Mutating an antibody Fv against the antitoxin HicB

The target is the antitoxin HicB from Cytophagales, possibly a single domain of it: MQQATYRVLLRREPEGLYTAMVPSIPGCVTWGETIEEAIAMAREAAEGCLEVYAEKGISIMDDSETFEYSIYLPSTHLTNQAA

The starting design is an antibody Fv with heavy and light variable domains: VH: DVQLQESGPSLVKPSQTLSLTCSVTGDSITSTRWSWIRKFPGNRLEYMGFVNHDGNPYYNPSLKSRISITRDTSKNQYYLDLNSVTTEDTATYYCANRNLDYWGQGTLVTVSA VL: DIVLTQSPATLSVTPGNSVSLSCRASQSVLFNLHWYQQKSHESPRLLIKYVATRESGIPSRFSGSGSGTDFTLSINSVETEDFGMYFCQQDRTPLYTFGGGTKLEIK

Predicted complex (target, then binder):
Amino acid sequence: MQQATYRVLLRREPEGLYTAMVPSIPGCVTWGETIEEAIAMAREAAEGCLEVYAEKGISIMDDSETFEYSIYLPSTHLTNQAA
Amino acid sequence: DVQLQESGPSLVKPSQTLSLTCSVTGDSITSTRWSWIRKFPGNRLEYMGFVNHDGNPYYNPSLKSRISITRDTSKNQYYLDLNSVTTEDTATYYCANRNLDYWGQGTLVTVSA
Amino acid sequence: DIVLTQSPATLSVTPGNSVSLSCRASQSVLFNLHWYQQKSHESPRLLIKYVATRESGIPSRFSGSGSGTDFTLSINSVETEDFGMYFCQQDRTPLYTFGGGTKLEIK
């Protein structure tokens, strides 16, 4: 059985929750109170999102060909203290 | 299988505190968060809040001044206290797990003088 | 609060016919929309999670579609045991909210 791979990005929010998003599945975003919960919620959400896209005939590419890279930018544009 | 069961009085007088217990079997109440929901006459459902895996609560802002959700891990139970009730708090009260896929049977609480 | 508006409030159908129930959200809930059935004197029963995923044990005549703010629950070839209340629910935020419900009744 072949498996598709999807990356999950997690962000710890100031209020203590974790936002989970699946970048290769548009709109696949959920949350959890722990990292483990957020990943579990992301898996469930991804399965649902993929079913909806399949019903609409929209092709979703998995992350098997995804490359990750971090870039550095001046922090003056990204800080909450920019106010 | 996870099972939840509500218990508590079915009749509460106005201005008193409504107190309910949810007994959980088949899962630990420290494994996830656990919810209280109520259904008013007329079929309106209202999410009341949860207690999380660490015992910290979240409350519906409309109830925040009157509600308390707590737990006892040794009994595998969690609780709802709703203070200063009025007849508008008459409803069927449910406990449920995180995903709301397991619900208790519900308990009707009538608030009446 | 995210308000979920269900329509119609009551839907009368002859068994064997198909129906669609609408749920609209006051702001996008993305795919964080779930459907419940509640029959008289019973607790709510999860039917469909994340818009389209049927819960285990739910008959294939139930299906869900939509995204964002517009969602539909479809019941193909309604059976007599399907009559009751149907609610949508969102968990995009920690304050879960429910729709006002659609009553499915025999015509």

The site on the target spans strand residues L17, V29, T30 and W31, loop residues P26, G27, E33 and T34, and a helical surface from E37 to K56, where glutamates lie among hydrophobic side chains. The heavy chain meets the region of E33, T34 and E37, the light chain covers V29 and much of the helical surface, and both reach W31. Numbering is sequential along each chain, and binder residues are labelled heavy or light.

Nothing here is measured in a laboratory: structures and outcomes alike are computed. Each variant adds one mutation to the incumbent, the best design so far, and is compared with it.

The first mutation, heavy H53Y, ranks worse than the starting design. The histidine, in CDR-H2, rests against target T34. With tyrosine the complex cannot be modelled reliably, so no new contacts can be described. The larger ring may be hard to accommodate beside this target loop.

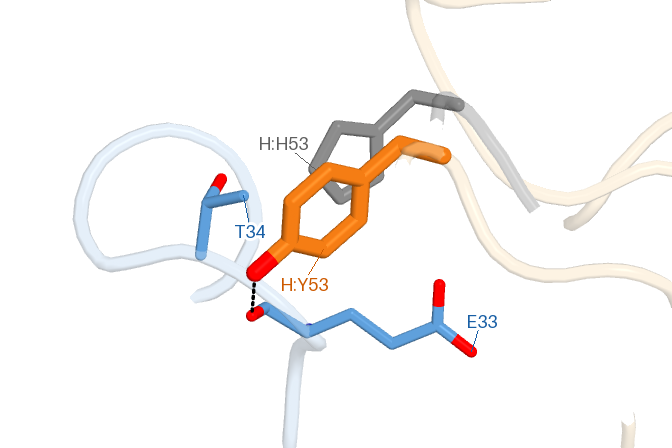
Heavy H53Y beside target E33 and T34, with the old side chain in gray, the new one in orange and target residues in blue. Throughout, dashed lines are the polar contacts of just the one model drawn; the description keeps to bonds found in a majority of the models.

Light R92H, in CDR-L3, is favored by the calculation. The arginine makes a backbone hydrogen bond to target W31, whereas the histidine only grazes that residue. The contacts therefore do not explain the gain. This variant becomes the incumbent.

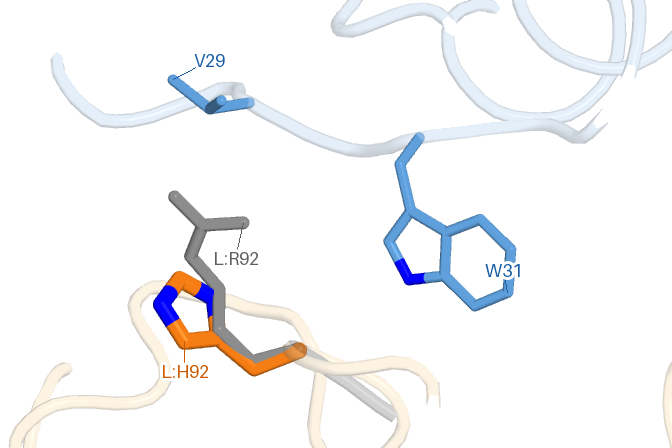
Light R92H with target V29 and W31.

Light A52S is predicted to impair binding. The alanine, in CDR-L2, lies in slight contact with target G48, E51 and V52, and the serine variant yields no trustworthy placement of the antibody. Even an added hydroxyl may be unwelcome so near the helix, although that is only an inference.

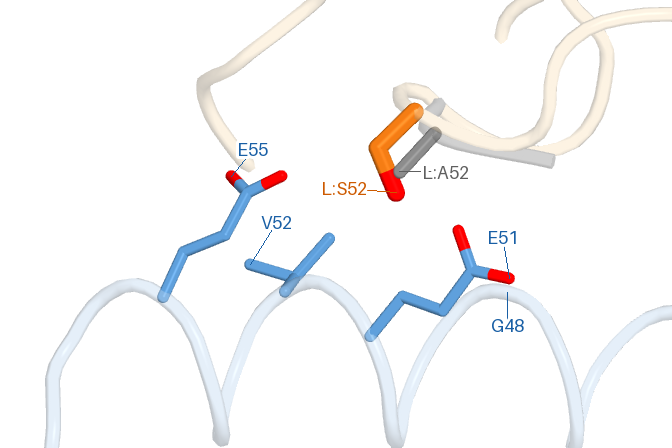
Light A52S with target G48, E51, V52 and E55.

Light D91S gives a better predicted binder. This CDR-L3 position keeps its backbone hydrogen bond to target W31, and light N32 gains a hydrogen bond to target T30. A small, uncharged side chain may let the neighboring loops settle against the strand, and it also removes a negative charge from an antibody facing an acidic site. The serine is carried forward with light H92.

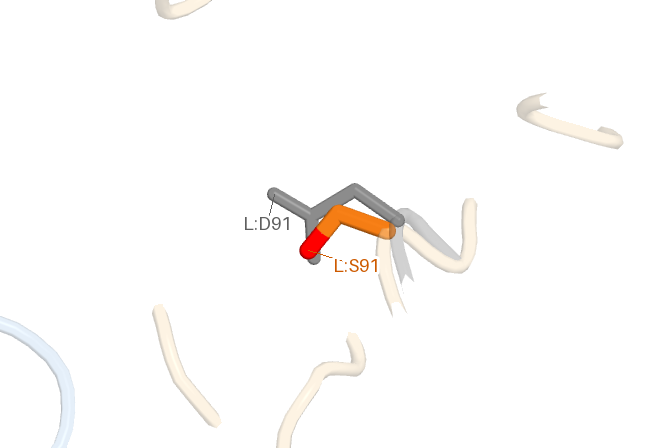
Close-up of light D91S, with no target residue drawn.

Light F31N is strongly disfavored by the calculation. The phenylalanine, in CDR-L1, lies against target G27, C49, V52 and Y53, a largely nonpolar patch where loop meets helix. Asparagine retains only the contact with C49, and the bond from light N32 to target T30 disappears too. A short polar amide is probably a poor substitute for a broad hydrophobic ring here.

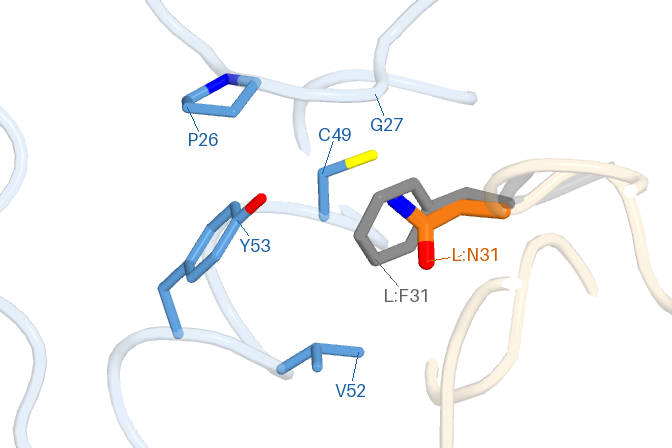
Light F31N with target P26, G27, C49, V52 and Y53.

Heavy N52S is predicted to be neutral. Both side chains hydrogen bond to target E33 from CDR-H2, although heavy F50 loses its contact with that glutamate in the variant. Either small donor seems able to do the job. The incumbent keeps its asparagine.

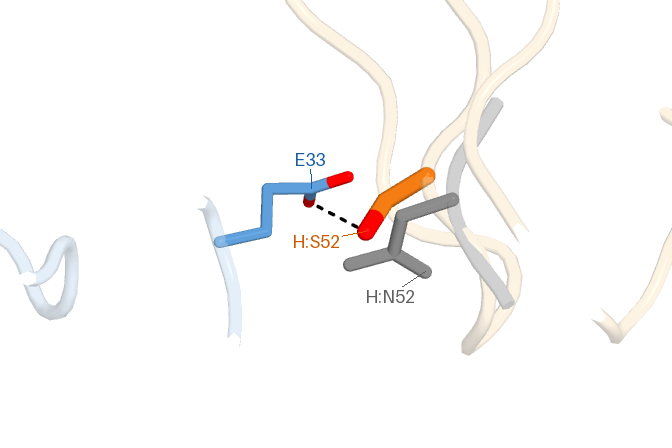
Heavy N52S with target E33.

Light N32D ranks worse. The asparagine, in CDR-L1, hydrogen bonds to the backbone of target V29 and to T30, but the aspartate holds no stable contact, and the antibody shifts. Heavy R33 gains a salt bridge to target E33, heavy Y58 reaches target L17, and light L30 reaches target G27. Meanwhile heavy F50 and N52 lose target E33, and heavy H53 loses target T34. Aspartate has nearly the shape of asparagine but lacks its hydrogen bond donor and carries a charge, which plausibly undoes the attachment to the strand.

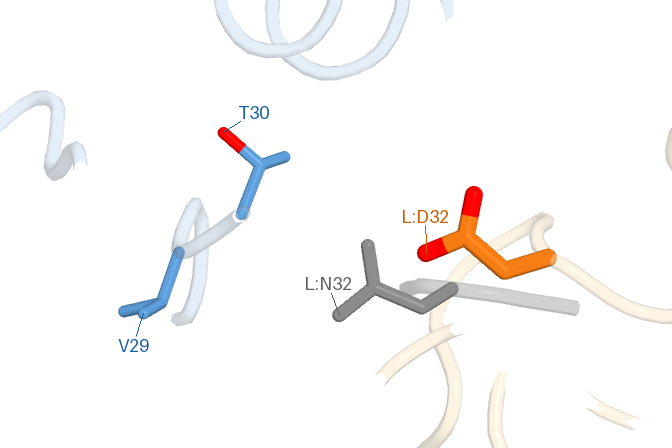
Light N32D with target V29 and T30.

Light F31I is a much poorer predicted binder. Isoleucine touches target A45 and C49, and light A52 gains contact with target G48, but the ring's contacts with target G27, V52 and Y53 are gone. Hydrophobicity alone appears insufficient: a branched aliphatic side chain does not span the patch as phenylalanine does.

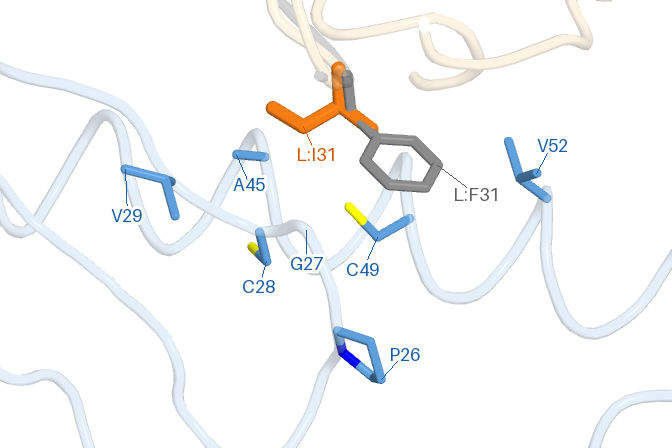
Light F31I with target P26, G27, C28, V29, A45, C49 and V52.

Light S91R ranks far worse. The backbone bond to target W31 survives, and salt bridges form from heavy R33 to target E33 and from heavy R98 to target E37. However, light N32 loses its bond to target T30, and light T53 loses a bond that it makes in the incumbent to the backbone of target G48. In this model, the added salt bridges apparently fail to offset a looser light chain.

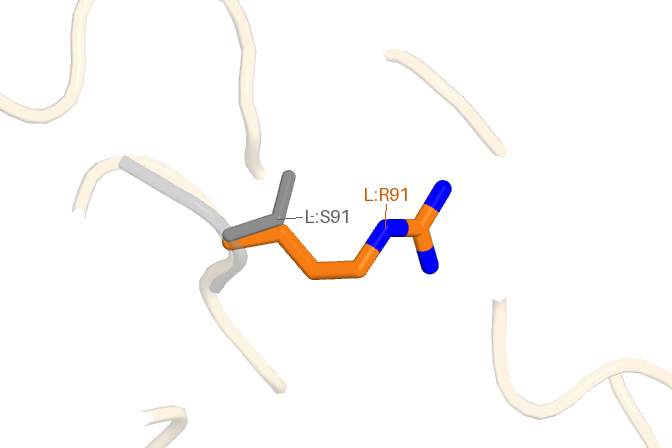
Close-up of light S91R, with no target residue drawn.

Light Y50F is predicted to improve binding. Either ring, in CDR-L2, sits against target E44 and A45, so the contacts offer no direct explanation. One possibility is that the tyrosine hydroxyl is partly buried without a good partner, and removing it saves the cost of stripping away its water. The new incumbent carries light F50, S91 and H92.

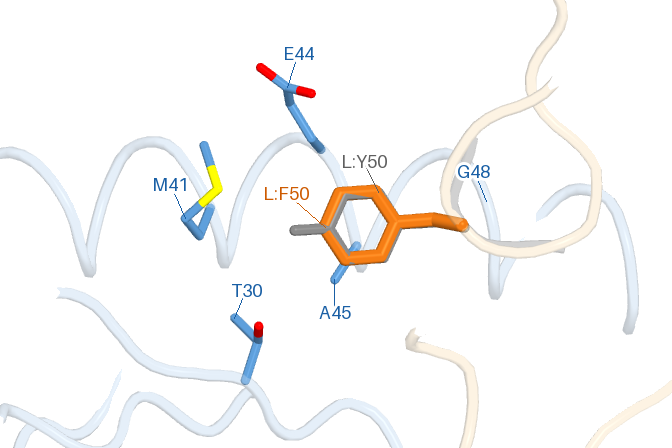
Light Y50F with target T30, M41, E44, A45 and G48.

Light S91R, now made alongside light F50, ranks about level with the incumbent. The backbone bond to target W31 again persists. Heavy R33 moves its salt bridge from target E37 to E33, heavy T32 hydrogen bonds to target E37, and heavy H53 forms a backbone bond to target E33, while heavy F50 and N52 lose that glutamate. This time the light chain bonds to target T30 and G48 are not among the losses, which may account for the milder outcome. A mutation's predicted effect can thus depend on its background. Serine stays.

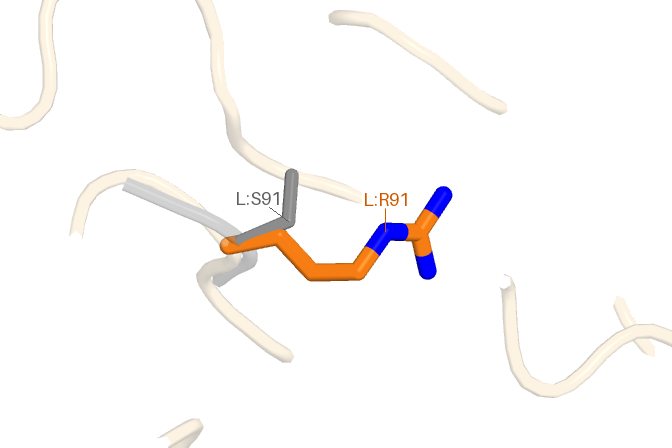
Close-up of light S91R in the light F50 background, with no target residue drawn.

Light A52H is predicted to be strongly deleterious. In the incumbent, the alanine rests on target E51. Histidine keeps that contact and adds both packing and a hydrogen bond with target E55, but light T53 loses its bond to the backbone of target G48. Together with the serine result, this suggests that the loop fits the helix best with a small nonpolar residue here.

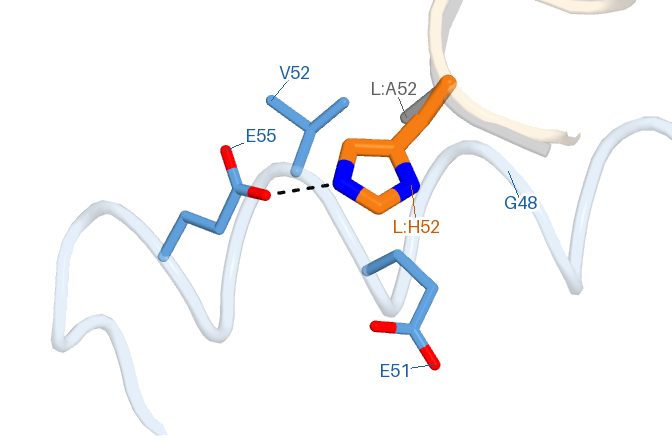
Light A52H with target G48, E51, V52 and E55.

Light F31S ranks far below the incumbent. Serine makes a hydrogen bond to the backbone of target G27 but gives up the ring's packing against G27, C49, V52 and Y53. As with asparagine and isoleucine, the likely cost is leaving much of this patch uncovered.

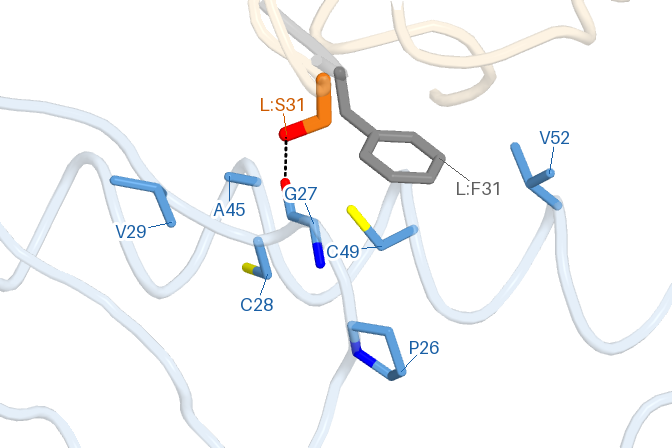
Light F31S with target P26, G27, C28, V29, A45, C49 and V52.

Light H92R, a return to the starting residue, is predicted to make little difference. Histidine brushes target W31, and arginine brushes V29 and W31. The earlier advantage of histidine is not evident in this background, and neither side chain looks like an anchor. Histidine is retained.

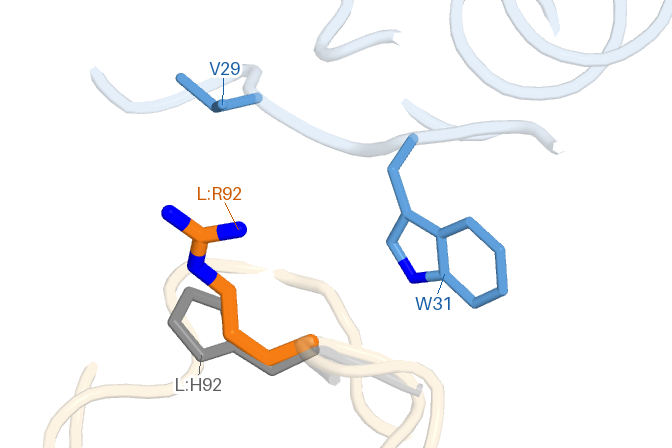
Light H92R with target V29 and W31.

Heavy H53S is neither favored nor disfavored by the calculation. The histidine's contact with target T34 is lost, and serine makes no lasting contact of its own. That interaction seems dispensable, so the earlier penalty for tyrosine more likely reflects added bulk than the missing histidine. The incumbent stands.

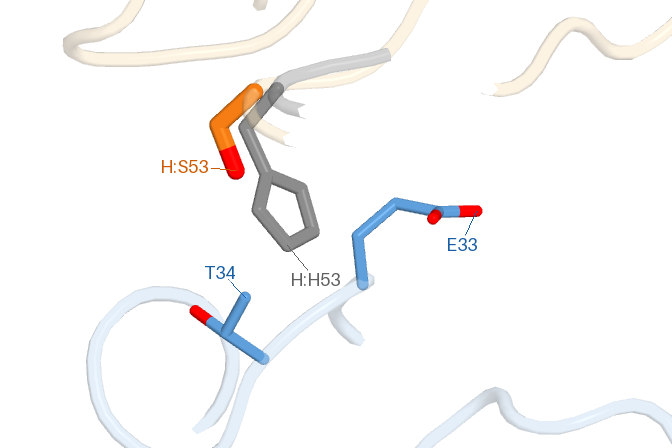
Heavy H53S with target E33 and T34.

Light Y96L ranks about the same as the incumbent. The tyrosine, in CDR-L3, lies against target W31, while leucine has no consistent contact with the target. The tryptophan's other partners, including heavy R33 and light P94, may be enough. The mutation is not kept.

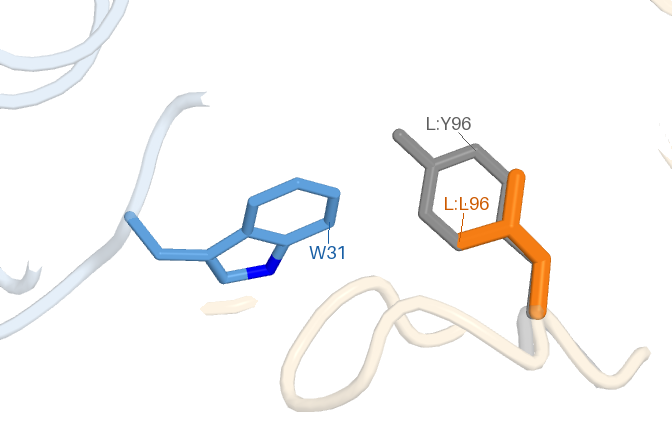
Light Y96L with target W31.

The best design overall combines light Y50F, D91S and R92H with an unchanged heavy chain. It is a far better predicted binder than the start, and its interface is modelled with confidence.

Its sequence is: VH: DVQLQESGPSLVKPSQTLSLTCSVTGDSITSTRWSWIRKFPGNRLEYMGFVNHDGNPYYNPSLKSRISITRDTSKNQYYLDLNSVTTEDTATYYCANRNLDYWGQGTLVTVSA VL: DIVLTQSPATLSVTPGNSVSLSCRASQSVLFNLHWYQQKSHESPRLLIKFVATRESGIPSRFSGSGSGTDFTLSINSVETEDFGMYFCQQSHTPLYTFGGGTKLEIK

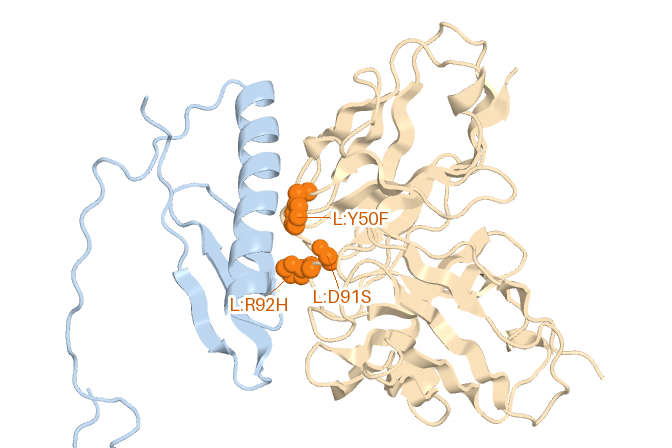
The final complex, with the target in pale blue, the binder in pale orange and side chains that differ from the start as orange spheres.

For this target, the predictions favor an interface anchored by the light chain. They call for phenylalanine at light 31 over target G27, C49, V52 and Y53, and asparagine at light 32 to hydrogen bond with target V29 and T30. Along the helix, they prefer phenylalanine to tyrosine at light 50, and alanine at light 52, next to the bond from light T53 to target G48. At light 91, whose backbone bonds to target W31, small neutral serine is the most dependable residue tried.

In the final model, heavy R33 pairs with target E37 and light K49 with target E44, although neither position is tested by mutation. Heavy 52 accepts either asparagine or serine as a partner for target E33, and light 92 and 96 allow some latitude. The predictions argue against smaller or nonaromatic residues at light 31, aspartate at light 32 or 91, larger polar residues at light 52 and tyrosine at heavy 53. They give no reward for an extra hydrogen bond or salt bridge gained at the expense of the light chain's fit to the strand and helix.